Side-chain replacements in a nanobody against a DUF2922 protein

The target is a DUF2922 domain-containing protein from Lactiplantibacillus.

Target sequence: MKTLDLSFKTSTNKVHHLKLHYANDNLSKDVVSKAMADLAATKLFVKDGENLVAEPLAAKYVETIETPIVTAPKA

Starting nanobody, numbered sequentially like the target: EVQLVESGGGLVQAGESLRLSCAASGSIFFLLAAGWYRQPPGKQREGVAAILADGITSYAESVKGRFAISKANAKNTVYLQMNSLRPEDTAVYYCKVSDILSSYWGQGTQVTVSS

The two are predicted to dock like this:
């Protein structure tokens, strides 16, 4: 299962990860970059005095692949 | 095309509650954030409450403790529960929904709180 991981620098120089589940992975750089910039521009996502989406940092697809090495005896 | 349908506004007395709903048509499966904004008479639109895709919420100081934002992903709907309403809460309330592709605004719903 792939997730889209958007990371932001917070107003206290921490990193906040916003993870989204997607069915496809063909989003362009421009589309993703604009979405992150628009979110940062709202300045409404403040928790405990910290803006969680102050500055876009990165966007990446994350996929976990499990490859079995040992499986319980066949049937 | 995504369309937002706001409901739940109206006229209430101070101290009462209202629940606003913002239902999205179509396929908003990439919800990035949602929020409620309000425009009081003769004033600029201001942010009221927001919720991120991961469930983190944020509120304007003037409504903190009285308003609660939530979402129902299965229904593509965002809610604003407004408790202990005051005349100062009188405004047109707009929902805004951002998915990864675009942002959408509702048409607005009037909330009037009489003393």
């Amino acid at each position: 299962m792939k997730t889209l991981d958007l990371s932001f620098k917070t107003s206290t120089n921490k990193v906040h990860h916003l993870k989204l589940h997607y069915a496809n992975d063909n989003l362009s750089k421009d589309v993703v970059s604009k979405a992150m910039a628009d979110l940062a521009a709202t300045k409404l996502f403040v928790k405990d005095g910290e803006n969680l989406v102050a500055e876009p940092l990165a966007a990446k697809y994350v996929e976990t692949i499990e490859t079995p090495i040992v499986t319980a005896p066949k049937a | 095309e995504v369309q937002l349908v706001e409901s739940g506004g109206g006229l209430v007395q101070a101290g009462e509650s209202l629940r606003l709903s913002c239902a999205a048509s179509g396929s908003i499966f990439f919800l990035l954030a949602a929020g409620w904004y309000r425009q009081p008479p003769g004033k600029q639109r201001e942010g009221v409450a927001a919720i991120l895709a991961d469930g983190i919420t944020s509120y304007a100081e003037s409504v903190k403790g009285r308003f609660a934002i939530s979402k129902a992903n299965a229904k593509n709907t965002v809610y604003l529960q407004m408790n202990s309403l005051r005349p100062e809460d009188t405004a047109v309330y707009y929902c805004k929904v951002s998915d990864i592709l675009s942002s959408y605004w509702g048409q607005g719903t009037q909330v009037t709180v009489s003393s």

All structures and outcomes described here are computed, and none has been measured in an experiment.

The first variant carries F29S in the binder's CDR1, where the phenylalanine only grazes target H21. It ranks level with the starting design, which remains the running best. The serine makes a similarly faint contact with target Y22, so the ring seems to contribute little in this setting.

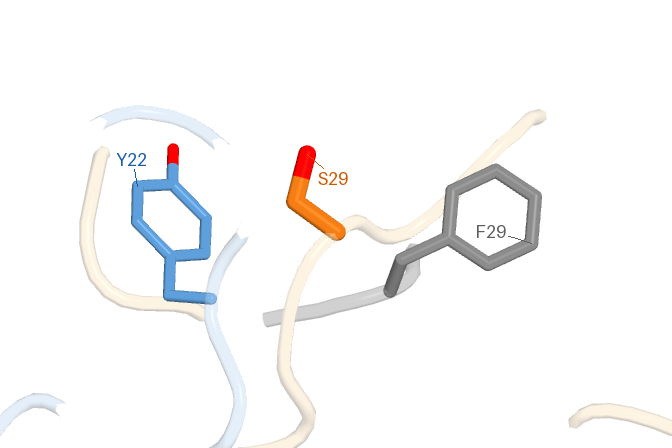
F29S beside target Y22, with the old side chain in gray, the new one in orange and the target in blue. Each close-up shows one of several predicted models, with close polar atoms joined by dashes; a bond that most other predictions lack is treated as absent in the text.

In CDR3, L101Y replaces a leucine that brushes target L27 and V31. The ranking holds steady, and the leucine stays. The tyrosine packs against both residues, but binder L32 loses its contact with target L39 and binder I100 with target L4. The local gain may be offset by these losses.

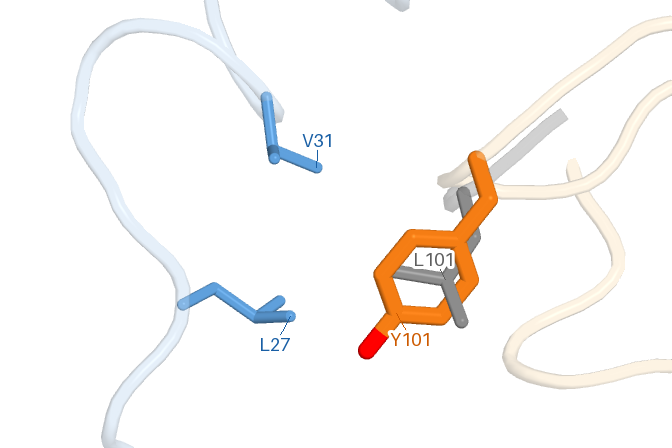
L101Y with target L27 and V31.

D54I changes a CDR2 aspartate that hydrogen-bonds to target H16 and lies against target L18. This replacement is predicted to weaken binding and is dropped. The variant has no reliable pose, so its contacts cannot be read. A branched hydrocarbon may be a poor substitute for a short, charged side chain next to the histidine.

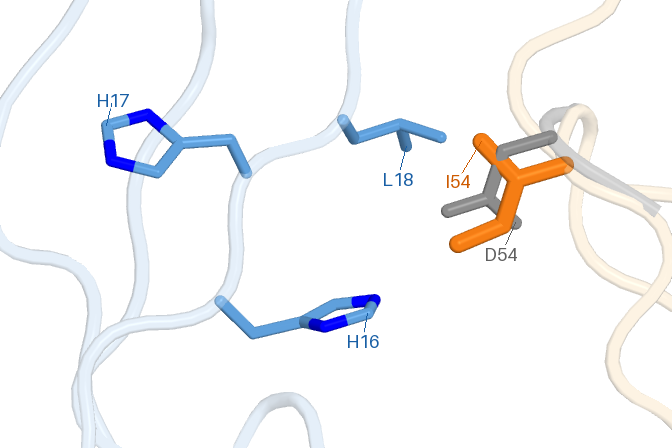
D54I with target H16, H17 and L18.

L101Q puts a polar amide in place of the leucine that lightly touches target L27 and V31. Predicted binding is essentially unchanged, and the running best stands. The glutamine rests on both residues, while binder F30 loses contact with target Y22. Since leucine, tyrosine and glutamine fare alike, position 101 appears to be permissive.

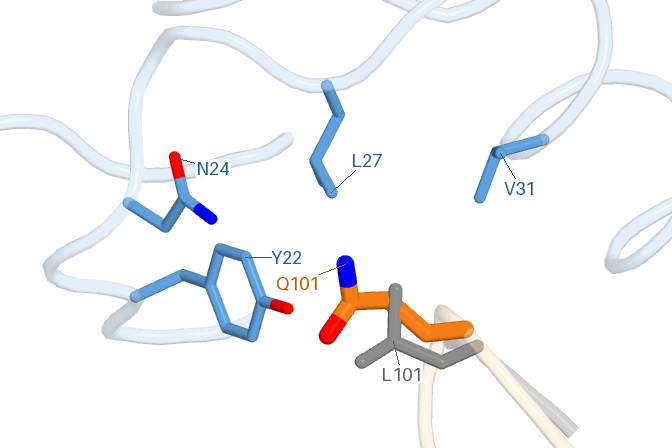
L101Q with target Y22, N24, L27 and V31.

F30L alters the CDR1 phenylalanine that packs against target Y22. The variant ranks higher and becomes the running best. The leucine keeps Y22 and also reaches target L20, and binder F29 now settles against Y22, although binder L32 and I100 lose target L39 and L4, respectively. A smaller, more flexible hydrophobic side chain probably lets the loop fit this patch more closely.

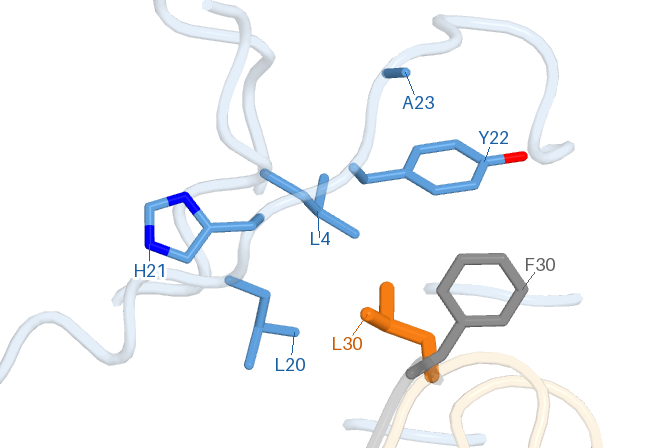
F30L with target L4, L20, H21, Y22 and A23.

S98F replaces a CDR3 serine that has no consistent contact with the target. It is predicted to strengthen binding and is carried forward. The ring lies against target D38, L39, T42 and F45, where a helix meets the following loop, and binder L32 gains contacts with target L6 and L39. The phenylalanine likely covers a largely nonpolar surface that serine was too short to reach.

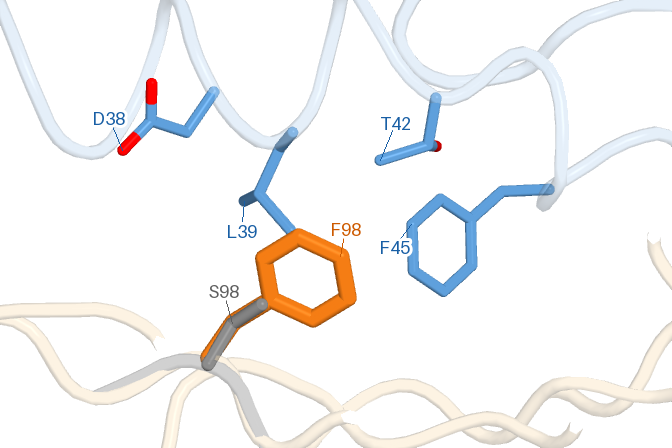
S98F with target D38, L39, T42 and F45.

F98H exchanges that ring, with its contacts to target D38, L39, T42 and F45, for an imidazole. The two designs rank about equally, and phenylalanine is retained. Histidine keeps only the contact with L39, so the contacts do not explain the tie. A flat ring at this position may matter more than exactly what it touches.

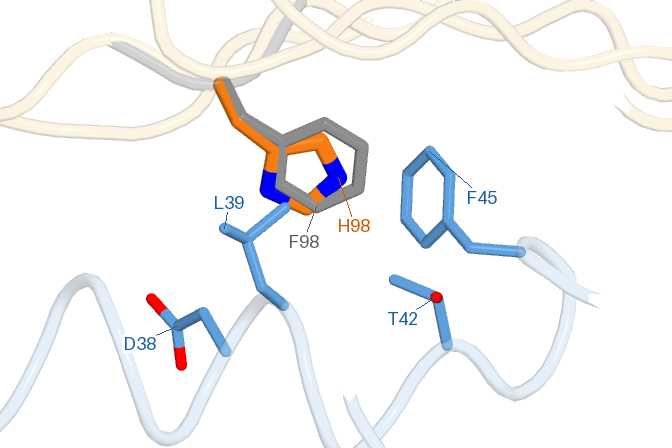
F98H with target D38, L39, T42 and F45.

I51Y enlarges a CDR2 residue that has only a glancing contact with target F45. The ranking hardly moves, and the running best is unchanged. The tyrosine is just as marginal to the interface, which suggests that its extra bulk is directed away from the target.

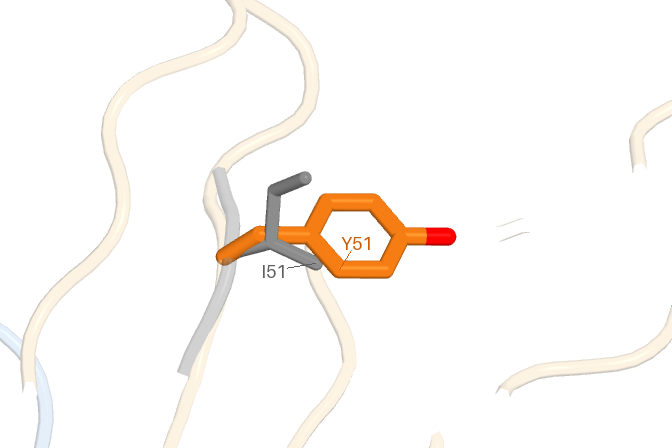
I51Y, with no target residue near enough to be drawn.

Also in CDR2, I56V shortens an isoleucine that rests on target L52. It makes no appreciable difference to predicted binding and is not kept. The valine only skims target H16, K47 and L52, so close packing here appears to be dispensable.

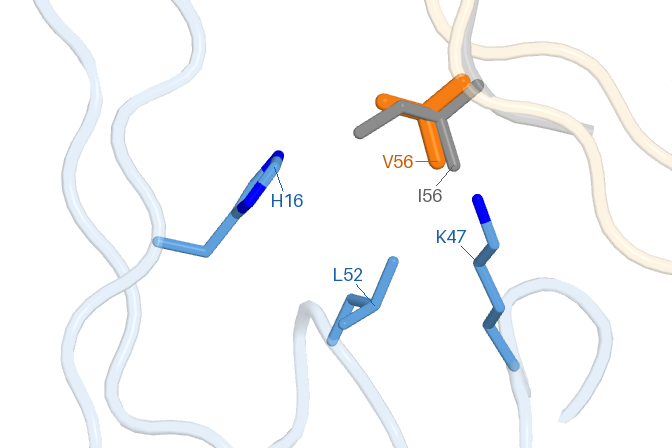
I56V with target H16, K47 and L52.

The next variant combines L30Y and I51P. Binder L30 packs against target L20 and Y22, while I51 grazes target F45. The pair ranks far lower and is discarded. No dependable pose emerges. Tyrosine may crowd the patch where leucine improved on phenylalanine, and proline, lacking a backbone amide hydrogen, may disturb the strand leading into CDR2. Either replacement could be responsible.

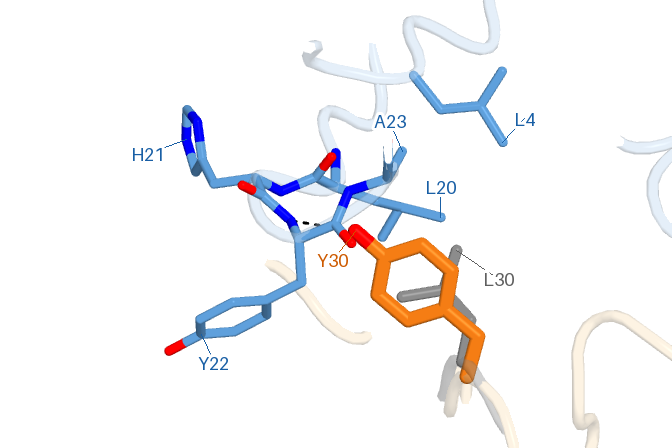
L30Y with target L4, L20, H21, Y22 and A23.

S58T in CDR2 comes together with S103P in CDR3. In the running best, S58 hydrogen-bonds to the backbone of target L44 and packs against target F45 and V46, whereas S103 barely reaches target D38. This variant ranks higher, and both replacements are carried forward. Threonine preserves the serine's contacts and adds one with target K47, while proline remains at the fringe near D38. The added methyl group may improve packing, or the proline may stiffen CDR3, but their contributions cannot be separated.

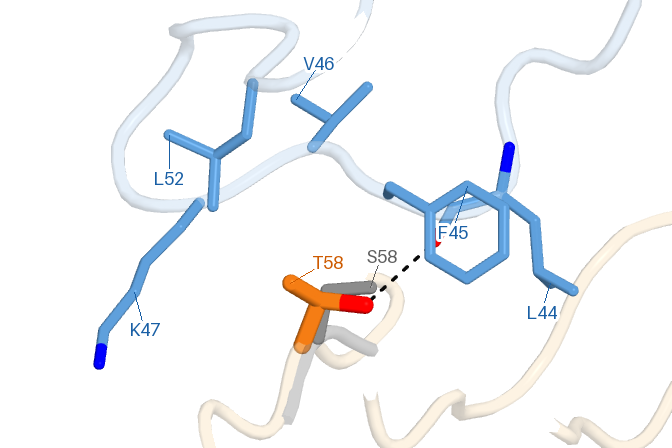
S58T with target L44, F45, V46, K47 and L52.

L52F is paired with S102G. Binder L52, in CDR2, lies against target L18 and F45, and S102, in CDR3, makes no lasting contact. The result ranks alongside the running best, and neither is adopted. The phenylalanine keeps L18 and F45 and extends to target L52 and V53, while the glycine also lacks a steady partner. Binder D54 loses its hydrogen bond to target H16, so added packing may compensate for it. Evidently that bond can be lost without a net predicted penalty.

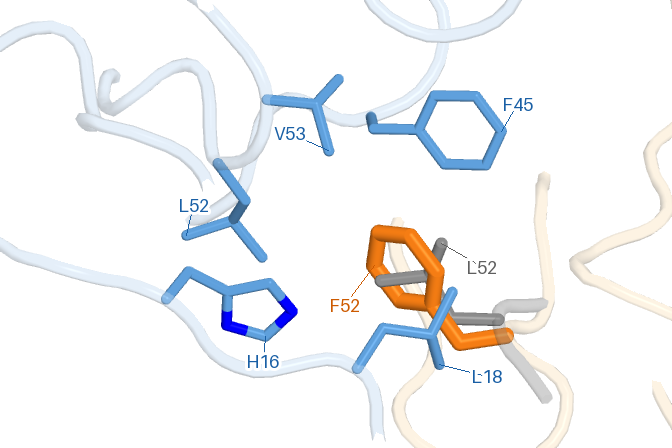
Binder L52F with target H16, L18, F45, L52 and V53.

A33K and D54W both introduce much larger side chains. Binder A33, in CDR1, sits against target F45, and D54 contacts target H16 and L18. Together they are predicted to weaken binding greatly, and both are dropped. The variant cannot be placed on the target with confidence. Lysine would bring length and charge to a tight nonpolar spot, and tryptophan would replace a small acid with a bulky ring, so each is a plausible cause.

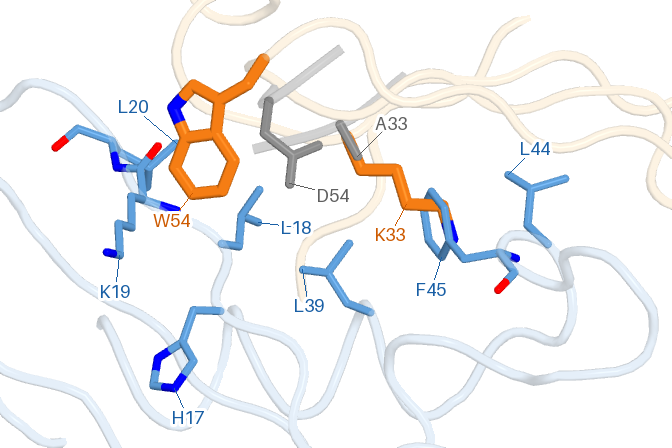
D54W and A33K laid onto the earlier design's pose, with target H17, L18, K19, L20, L39, L44 and F45.

A50I enlarges a CDR2 alanine that packs against target L44 and F45. The variant ranks lower, so alanine stays. Isoleucine keeps both contacts and adds target T42, but binder Y37 loses target L44, binder F98 loses target F45, and a salt bridge between binder K64 and target D48 disappears. The larger side chain probably acts as a wedge, holding this target loop away from its other partners.

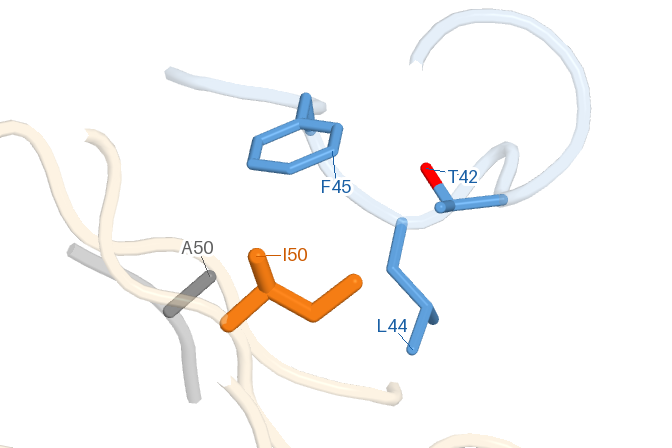
A50I with target T42, L44 and F45.

L31T in CDR1 is combined with F98L. Binder L31 only brushes target L20, while F98 now rests on target L39, T42 and F45. Binding is predicted to weaken, and the running best stands. T31 remains marginal, and L98 touches D38 and L39 but neither T42 nor F45. Elsewhere, binder L32 trades target L39 for A35, binder L52 gains target L39, binder I56 gains target L52, and binder T58 loses target V46 and K47. The loss of the ring at 98 is a reasonable suspect, since histidine is tolerated there, but L31T may share the blame.

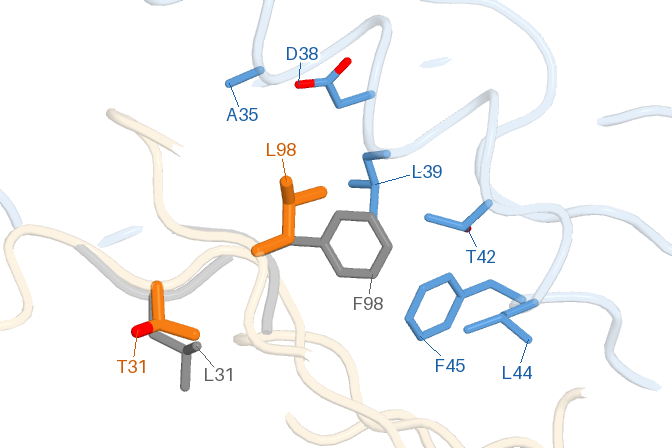
F98L and L31T with target A35, D38, L39, T42, L44 and F45.

D54Y and T58Q change the hydrogen-bonding residues of CDR2. Binder D54 bonds to target H16 and touches L18, while T58 bonds to the backbone of target L44 and lies along F45, V46 and K47. The combination ranks much lower and is set aside. Tyrosine reproduces the aspartate's contacts, and glutamine keeps the threonine's packing but bonds to the backbone of K47 instead of L44. Such similar contacts do not readily explain so large a fall. The shifted bond may matter, as may the added bulk or lost charge at 54.

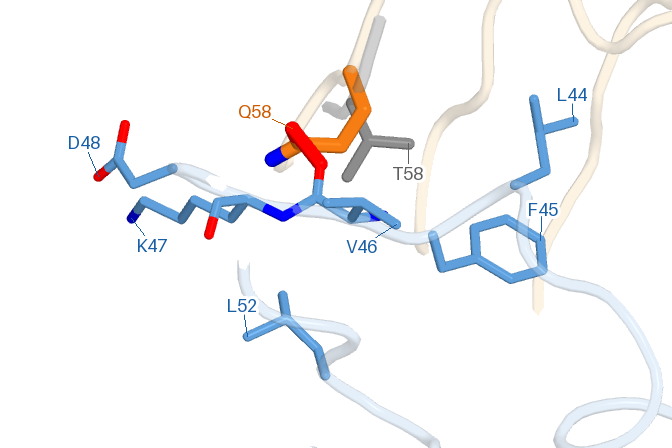
T58Q with target L44, F45, V46, K47, D48 and L52.

Another variant joins L52Y with F98T. Binder L52 packs against target L18 and F45, and F98 against target L39, T42 and F45. Predicted binding weakens sharply, and neither replacement is kept. The tyrosine contacts target L52 and V53 instead of L18 and F45, the threonine retains only L39, and binder L32 gains target A35. Both positions thus let go of F45. Phenylalanine was tolerated at 52 alongside S102G, so the tyrosine's hydroxyl may be unwelcome, but removing the ring at 98 could also account for the result.

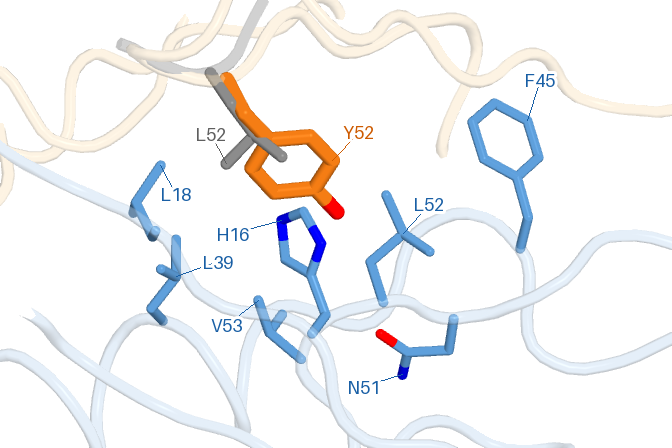
Binder L52Y with target H16, L18, L39, F45, N51, L52 and V53.

A50R is made together with T58V. Binder A50 sits against target L44 and F45, and T58 hydrogen-bonds to the L44 backbone while touching F45, V46 and K47. This variant ranks far below the running best and is discarded. Arginine keeps the alanine's packing and bonds to the L44 backbone itself, whereas valine, having no hydroxyl, loses that bond as well as the K47 contact. Binder I56 gains target L52, and binder T57 forms a backbone hydrogen bond with target K47. As with A50I, however, binder F98 loses target F45 and the salt bridge from binder K64 to target D48 breaks. This recurrence suggests crowding at 50, though T58V may contribute.

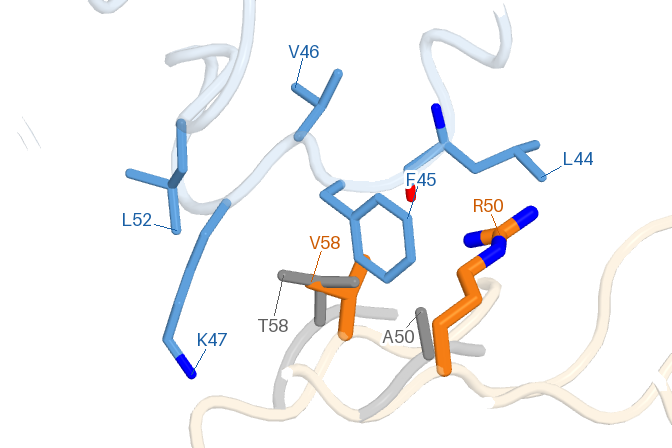
T58V and A50R with target L44, F45, V46, K47 and L52.

The best design overall carries F30L, S58T, S98F and S103P. It ranks far higher than the starting nanobody, and its interface is predicted with confidence.

Final sequence: EVQLVESGGGLVQAGESLRLSCAASGSIFLLLAAGWYRQPPGKQREGVAAILADGITTYAESVKGRFAISKANAKNTVYLQMNSLRPEDTAVYYCKVFDILSPYWGQGTQVTVSS

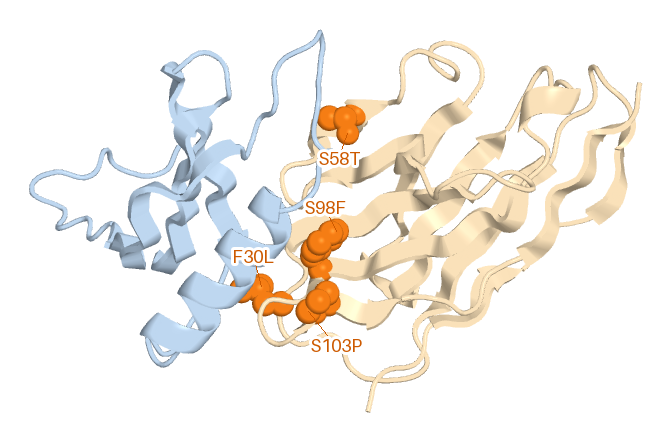
The final complex, with the target in pale blue, the binder in pale orange and the side chains that differ from the start as orange spheres.

The predictions favor a binder that covers the target's hydrophobic surface with carefully sized side chains. Target F45 is central, surrounded by binder A33, A50, L52, T58 and F98, while binder Y37 and A50 meet the adjacent target L44. Position 50 does best as alanine, and 33 probably also needs to be small. Position 98 favors a ring, with phenylalanine and histidine ranking alike, and 52 suits leucine or, apparently, phenylalanine against target L18 and F45. Nearby, leucine is preferred at binder position 30 against target L20 and Y22. Binder L32, on target L6, L20 and L39, and binder I100, on target V32 and A35, extend the nonpolar interface, although neither was varied.

Around this core, the predictions favor short polar residues: aspartate at 54 beside target H16, and threonine at 58, adopted along with proline at 103, to bond to the backbone of target L44. Binder K64 adds a salt bridge to target D48. Positions 29, 56 and 101 tolerate the replacements tried, and 51 accepts tyrosine. The clearest things to avoid are added bulk at 50 and isoleucine at 54. On the less certain evidence of paired replacements, the predictions also disfavor lysine at 33, tyrosine at 30 or 52, proline at 51, large rings at 54, glutamine or valine at 58, and loss of the ring at 98.